# A nanobody against a helical face of a YafQ family toxin

The surface this nanobody covers is mostly one helix of its target, a YafQ family toxin from a type II toxin-antitoxin system. Two glutamates project from the helix among leucine and isoleucine side chains, so a partner must accommodate negative charge and nonpolar surface side by side.

Target sequence: MTYTVHTTSKFERDIKRCKKRHLDINLLLETVEILKNTGSLPSQYHPHKLSGKYAGLWECHIQGDWLLIWSQDDTELILLFTDIGTHSDLF

Starting nanobody: DVQLVESGGGLVQAGGSLRLSCAASGFTVSEAPMYWGRQAPGKGREWVSGIYKSKGVAAYASSVKGRFTISRDNAKNTLYLQMNNLKPEDTALYYCAKGEVVGLEIPKYWGQGTQVTVSS

Predicted complex (target, then binder):
């Protein structure tokens, strides 16, 4: 029911950069809380699985061009947040 | 001071409806994430629903999705939970909460709760 949340060192550095570039941390934390409690996101976040070099990871839109990327294990109830940034930062 | 006062609980037959209210003071309900949680006898507190500042999004626990609706009335500074098609397993003390972002966490300020009892 409730997922355990982990972050990578990369994700933590990404957050510092995004805050300097006007990412609203409240929006990020609201997104994480929905995932933590439900394992899914409302369609407004446009959640989807990635392919290519990010294959197996999930992506959603948290604010404007800001993207959140994570891996999700529904058996162990684990969320690992790996990346956050604009489309150009990540692709 | 932040204060949250829940009301609207009671005894209801299975299949019935109730609307819970959470009157807030000391902050504006539209400017914070707001939540409903519940605690059944002998169990821990369960997240039921949240309504978020961003995107105007509401989210629900799978056990209540489609039956419960969270909303707020900014003029009355009040959070609501409309509960339809109630089941005996919905019997619990229902709490509202205000979230506050601290670092990468959202600690919650909880009200005192209102009892909902659903008889079969």
């Amino acid at each position: 029911m409730t997922y355990t949340v982990h972050t990578t060192s990369k994700f933590e550095r990404d957050i510092k950069r995004c805050k300097k570039r006007h990412l609203d941390i409240n929006l990020l934390l609201e997104t994480v809380e929905i995932l933590k409690n439900t394992g899914s996101l409302p369609s407004q976040y446009h959640p989807h699985k990635l392919s290519g070099k990010y294959a197996g990871l999930w992506e959603c839109h948290i604010q404007g061009d800001w993207l959140l990327i994570w891996s999700q294990d529904d058996t162990e109830l684990i969320l690992l947040f790996t990346d956050i940034g604009t489309h150009s930062d990540l692709f | 001071d932040v204060q949250l006062v829940e009301s609207g609980g009671g005894l209801v037959q299975a299949g019935g409806s109730l609307r819970l209210s959470c009157a807030a003071s000391g902050f504006t309900v539209s400017e914070a994430p707001m939540y409903w949680g519940r605690q059944a006898p002998g169990k821990g507190r369960e997240w039921v629903s949240g309504i978020y500042k961003s995107k105007g999004v509401a989210a629900y626990a799978s056990s209540v999705k489609g039956r419960f609706t969270i909303s707020r009335d900014n003029a009355k500074n009040t959070l609501y939970l409309q509960m339809n098609n109630l089941k005996p397993e919905d019997t619990a003390l229902y709490y509202c909460a205000k979230g506050e972002v601290v670092g990468l966490e959202i600690p919650k300020y909880w009200g005192q709760g209102t009892q909902v009892t659903v008889s079969s």

In the starting design, target E33 takes a hydrogen bond from binder Y35 in CDR1 and a salt bridge from binder K108 in CDR3. Target E30 is hydrogen-bonded by CDR2, a loop that also reaches target I34, P42, Q44 and Y45. CDR3 covers target N26 and L29, while the binder's framework residue W47 rests against target N37 and T38.

Nothing here is measured in a laboratory: the structures are computed, and each effect is judged from the predicted interface. Every variant is made from the best design so far, called the reference, and compared with it. Residues belong to the binder unless marked as the target's.

## Around target E33 and L29

The likely effect of the CDR3 swap K108N is much weaker binding. The lysine forms a salt bridge with target E33, whereas asparagine is shorter and uncharged. The variant has no reliably predicted position on the target, which suggests that the charge pair helps to anchor the nanobody. The starting design remains the reference.

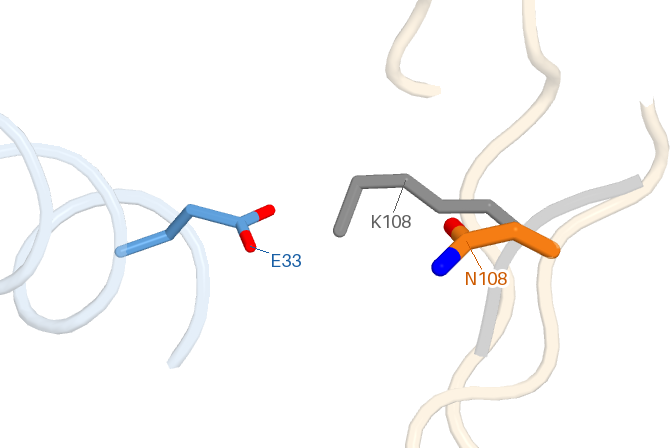
K108N beside target E33, with the variant laid onto the reference pose, the old side chain in gray, the new in orange and the target residue in blue. Dashes in these pictures mark polar contacts in a single prediction; the description keeps to bonds found in a majority of the models.

With Y35K in CDR1, the complex is likely looser than with the reference. The tyrosine both lies against target E33 and hydrogen-bonds to it. Lysine might seem a natural partner for a glutamate, but no dependable binding arrangement emerges. A flexible charged chain is probably a poor substitute for a ring that holds its hydroxyl in place, and Y35 stays.

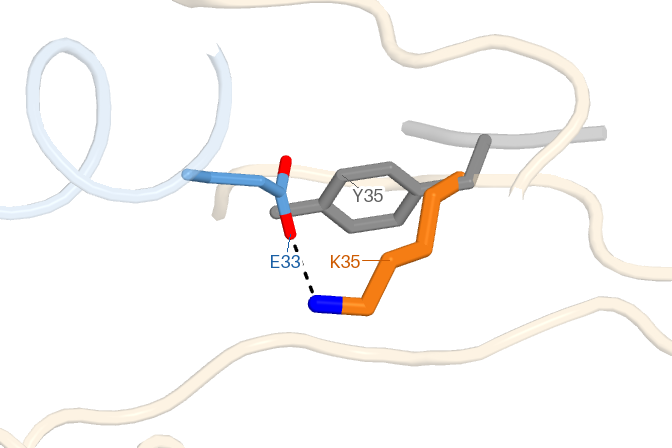
Y35K beside target E33.

Setting the CDR3 swap I106K against the reference, the predicted advantage lies with the reference, by a wide margin. Isoleucine makes a hydrophobic contact with target L29, while the lysine variant cannot be placed with confidence. Despite the glutamates nearby, this spot appears to call for a nonpolar side chain.

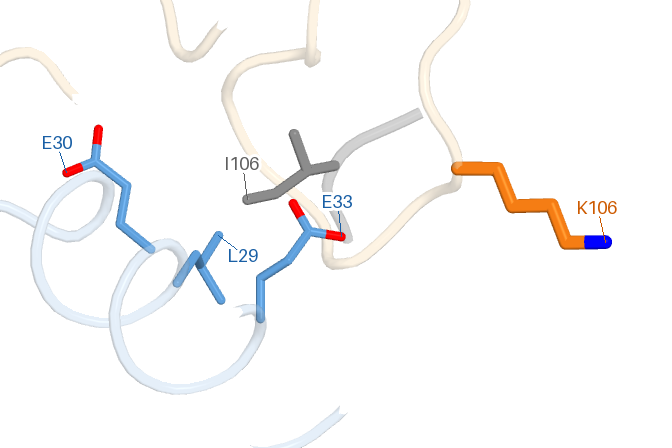
I106K with target L29, E30 and E33, the variant superimposed on the reference pose.

Swapped into the reference together, Y35S and Y52N are predicted to impair binding severely. Y35 serves target E33, and Y52 in CDR2 lies across target E30 and I34. With small polar residues at both sites, the docking becomes uncertain. Lost aromatic surface is a plausible cause, though the cost cannot be divided between the swaps.

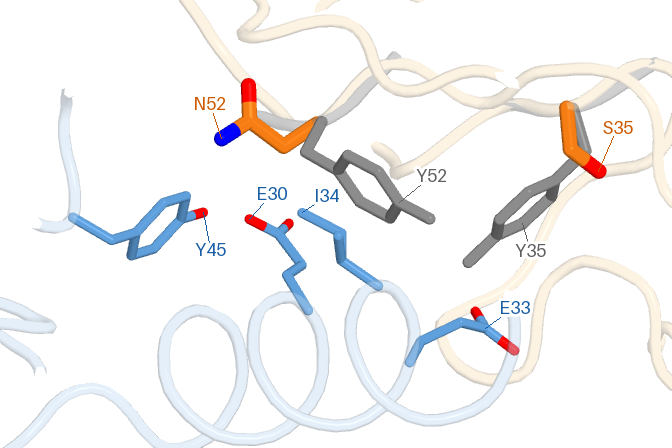
Y35S and Y52N with target E30, E33, I34 and Y45, the variant superimposed on the reference pose.

The expected result of A59V in CDR2 with G103I in CDR3 is far weaker binding. A59 sits against target I34, and G103 only grazes target I25 and L29. Larger hydrophobic residues could in principle extend these contacts, but the variant finds no convincing fit. Crowding at 59 or lost glycine flexibility at 103 could be responsible, and neither swap is kept.

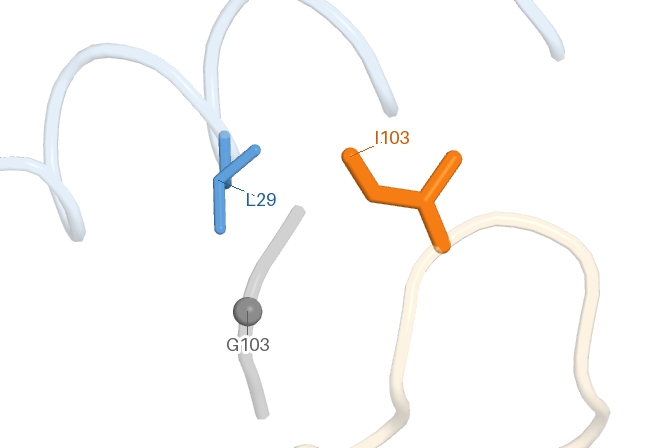
G103I beside target L29, the variant superimposed on the reference pose.

## The loops flanking target E30

The complex bearing K53E in CDR2 is likely about as tight as that of the reference. K53 hydrogen-bonds to target E30 through its backbone, and the swap replaces that bond with a close approach of two negative charges. Meanwhile K55 gains packing against target I62 and a hydrogen bond to its backbone, which may offset the repulsion. The reference is unchanged.

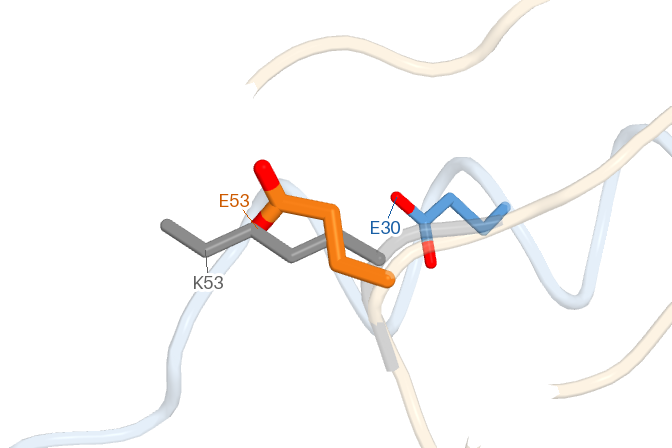
K53E beside target E30.

Between P107I in CDR3 and the reference, predicted binding strongly favors the variant. Neither proline nor isoleucine makes steady contact with the target here, but neighboring I106 gains contact with target E30. Proline restricts the backbone, so replacing it may let the loop settle more favorably, although the contacts alone hardly explain so large an effect. This variant becomes the reference.

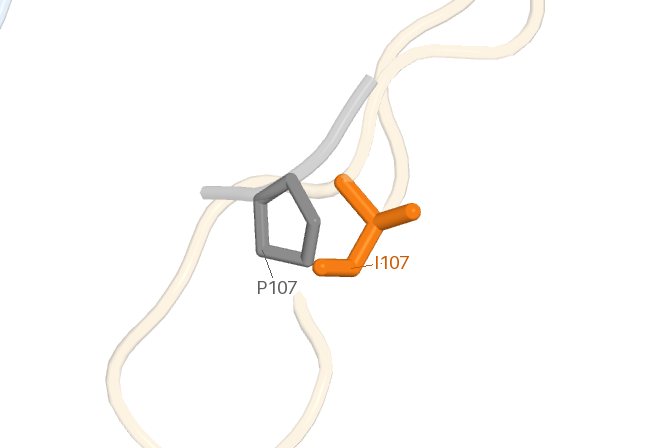
P107I, with no target residue near enough to be drawn.

Introduced into this reference, S54T in CDR2 leaves predicted binding about the same. Serine hydrogen-bonds to target E30 through both backbone and side chain. Threonine keeps the side-chain bond, loses the backbone one and adds contact with target L27. The exchange appears to be even, and it is not carried forward.

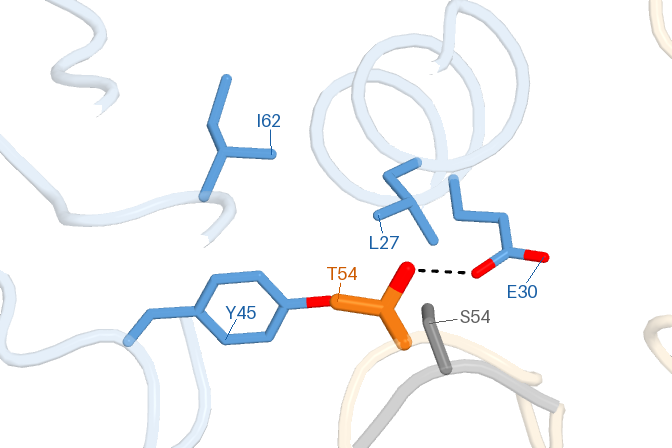
S54T with target L27, E30, Y45 and I62.

## Along the helix, from target N26 to I34

Pairing A59L with K108H is likely to weaken binding greatly. Leucine needs more room than the alanine beside target I34, and histidine, short and mostly neutral, is ill suited to inherit the salt bridge with target E33. No trustworthy complex is predicted. Either swap could be at fault, though the result echoes K108N.

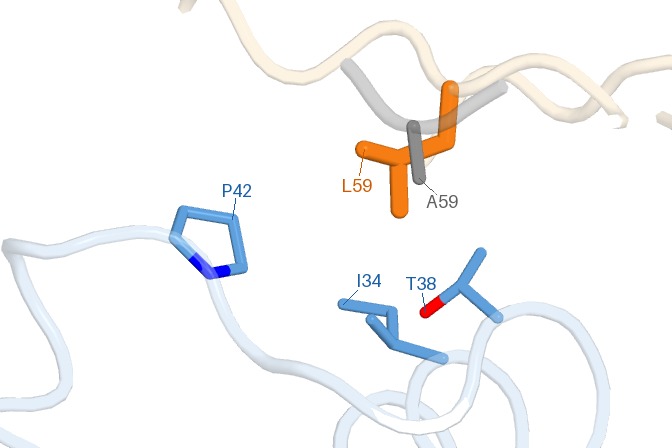
A59L with target I34, T38 and P42.

When Y35K is tried in the design carrying P107I, the complex is likely much looser than with the reference. Again the ring and hydroxyl that meet target E33 are removed, and again the nanobody's placement is uncertain. The improvement in CDR3 evidently does not make this tyrosine dispensable.

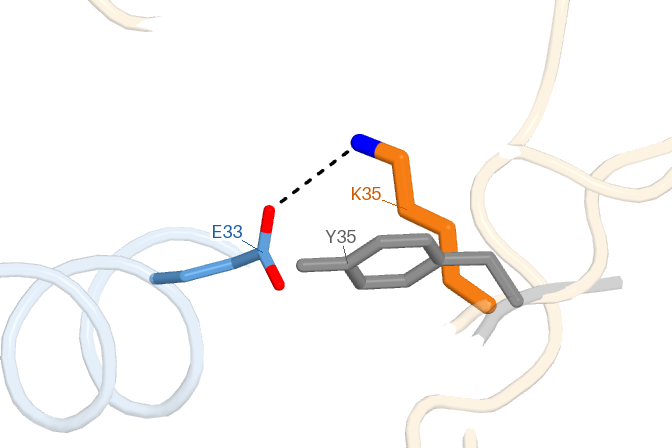
Y35K in the P107I background, beside target E33.

Comparing the CDR3 pair V101I and E105I with the reference gives the reference a large predicted advantage. Locally little changes: residue 101 still meets target N26 and L29, and residue 105 still only brushes that leucine. Elsewhere I106 gains contact with target E33, but Y35 and Y52 both lose the hydrogen bonds they make to it in the reference, and V57 leaves target Q44. The pair seems to shift the binder at the expense of its polar contacts, and is dropped.

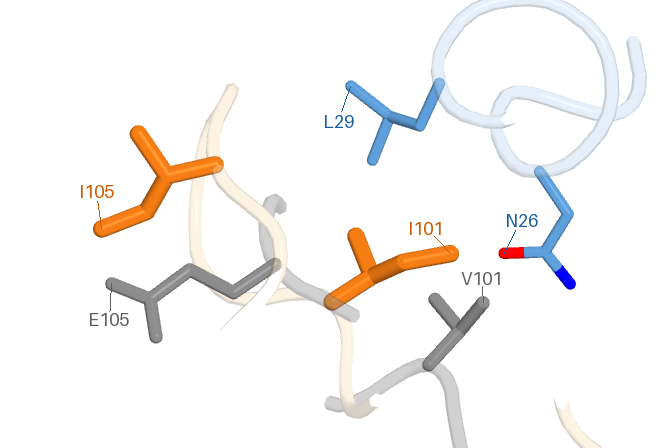
V101I and E105I with target N26 and L29.

## CDR2 and its neighbors over target E30

Placed in the reference, S54G is predicted to boost binding. Glycine gives up the serine's side-chain hydrogen bond to target E30 but keeps the backbone bond. No new contact explains the gain; glycine may ease a turn that is less comfortable for serine or threonine. S54G joins P107I in the reference.

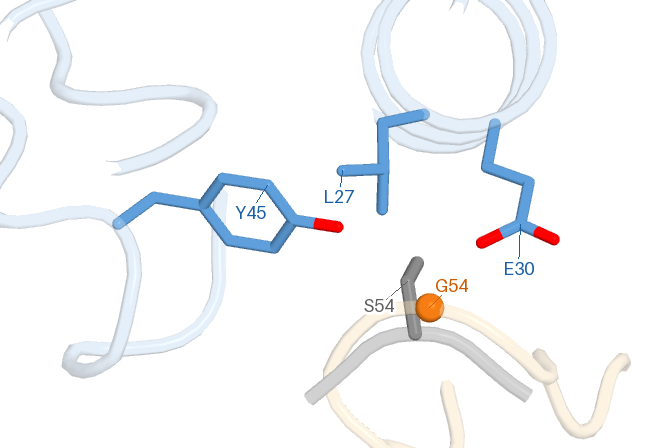
S54G with target L27, E30 and Y45.

The likely effect of K53Y with K55G is a steep loss of binding strength. The tyrosine reaches target L27, but the backbone bond from position 53 to target E30 disappears. K55 lies along target Q44, Y45 and I62 and hydrogen-bonds to the backbone of the last, whereas glycine makes no lasting contact. Y52 also loses its bond to target E33, and V57 its contact with target P42. Removing K55 is a plausible cause, but it is not tested alone.

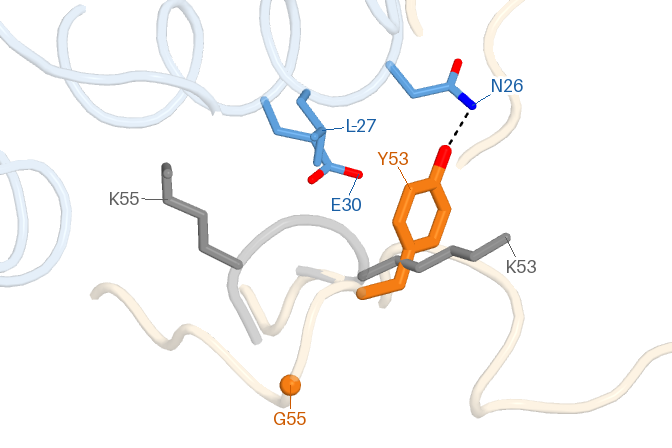
K53Y and K55G with target N26, L27 and E30, the reference binder laid onto the variant's pose.

With A32V in CDR1 and K53V in CDR2, the complex is likely tighter than with the reference. Residue 32 has no steady target contact before or after, and V53 keeps the backbone bond to target E30, so the contacts leave the gain unexplained. The branched valines may help to shape the loops, though neither can be credited separately. Both enter the reference.

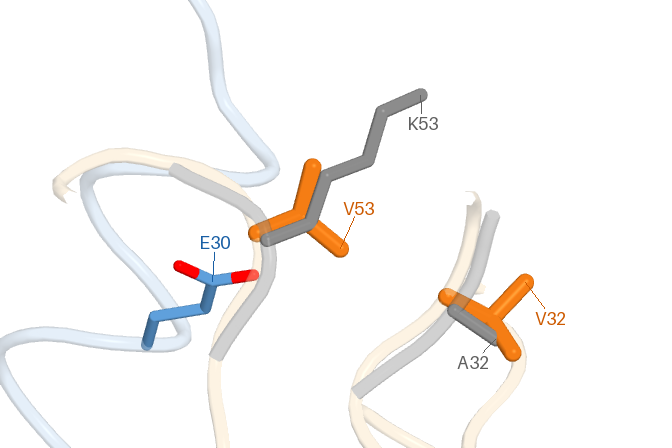
A32V and K53V with target E30.

For P33H in CDR1 against the reference, the predicted advantage goes to the reference. The proline only skims target E30, and histidine makes similarly faint contact with target N26 and E30. The backbone bond to target E30 passes from V53 to K55, while K55 loses target Q44 and V101 loses target N26. The larger ring apparently disturbs its neighbors without adding a firm contact of its own.

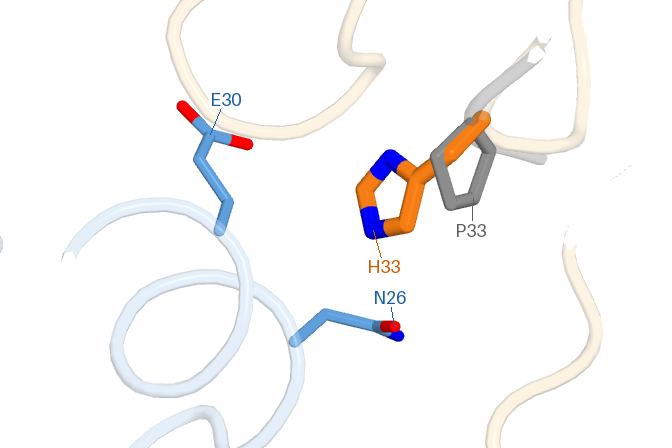
P33H with target N26 and E30.

Swapped in together, Y52H and I106V are expected to impair binding sharply. Histidine still meets target E30 and E33 and picks up target L29, but lacks the tyrosine's hydrogen bond to target E33 and its contact with target I34. Residue 106 moves from target L29 and E30 to target E33, against which Y35 no longer packs. The backbone bonds to target E30 slide from V53 and G54 to K55, G56 and V57, suggesting that the smaller pair lets CDR2 slip out of register. Neither swap is kept.

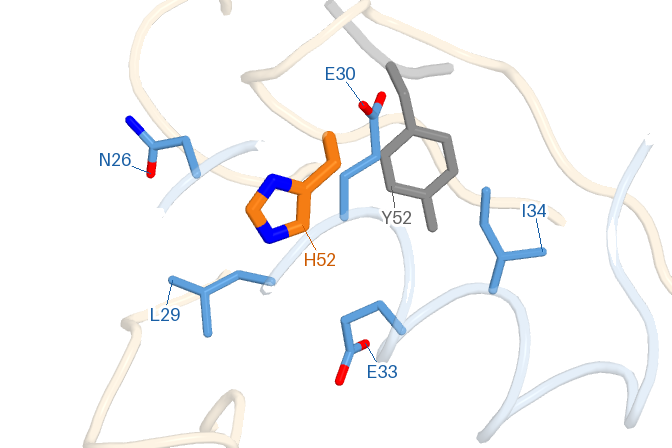
Y52H with target N26, L29, E30, E33 and I34.

V53E is likely to make binding much weaker. The backbone bond to target E30 gives way to a carboxylate near that glutamate, and Y52 loses its packing against target E33. Repulsion is a reasonable inference, but its cost depends on context, since K53E is roughly neutral in the starting design. There K55 gains contacts with target I62, which the present reference already has. V53 stays.

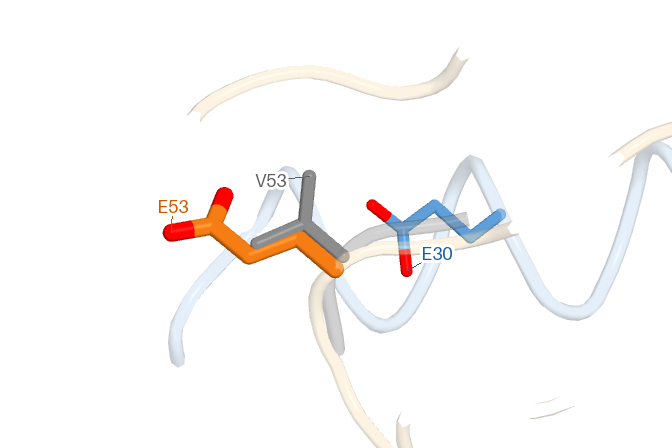
V53E beside target E30.

The complex bearing P33N is likely little different in strength from that of the reference. Unlike proline, asparagine hydrogen-bonds to target N26 and sits firmly against target E30, and L104 gains contact with target I25. In exchange, V53 loses its backbone bond to target E30 and K55 its contact with target Q44. Gains and losses appear to cancel, and proline is retained.

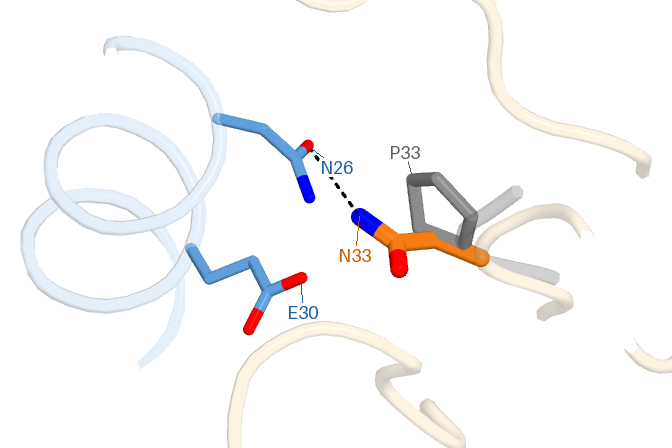
P33N with target N26 and E30.

## The whole interface

The best design carries A32V, K53V, S54G and P107I. Its interface is modelled with confidence, and it is predicted to bind far better than the starting nanobody.

Final sequence: DVQLVESGGGLVQAGGSLRLSCAASGFTVSEVPMYWGRQAPGKGREWVSGIYVGKGVAAYASSVKGRFTISRDNAKNTLYLQMNNLKPEDTALYYCAKGEVVGLEIIKYWGQGTQVTVSS

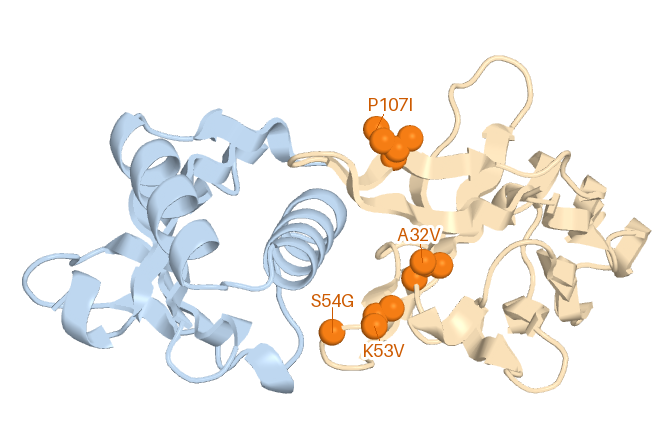
The final complex, with the target in pale blue, the binder in pale orange and the side chains that differ from the start as orange spheres.

The predictions favor a binder that treats the two glutamates differently. Target E33 is best met by side chains: lysine at 108 for the salt bridge, and tyrosines at 35 and 52 for packing and hydrogen bonds. Target E30 is best met by the CDR2 backbone, with glycine at 54 and valine at 53, the latter accompanied by valine at 32. Around this core, hydrophobic I106 and V101 cover target L29, small A59 fits against target I34, and long K55 reaches target I62. W47 and V57 complete the rim but are never varied, and the evidence for positions 52, 55, 59 and 101 comes only from paired swaps.

The predictions disfavor removing the charge at 108, putting lysine at 35 or 106, and replacing V53 with glutamate. Extra bulk at 33, 59, 101 or 103 brings no benefit in the variants tried. The favored swaps, above all isoleucine for proline at 107, fall where the new residue has no steady side-chain contact with the target. This surface therefore appears to reward keeping the anchoring side chains and adjusting the loops that present them.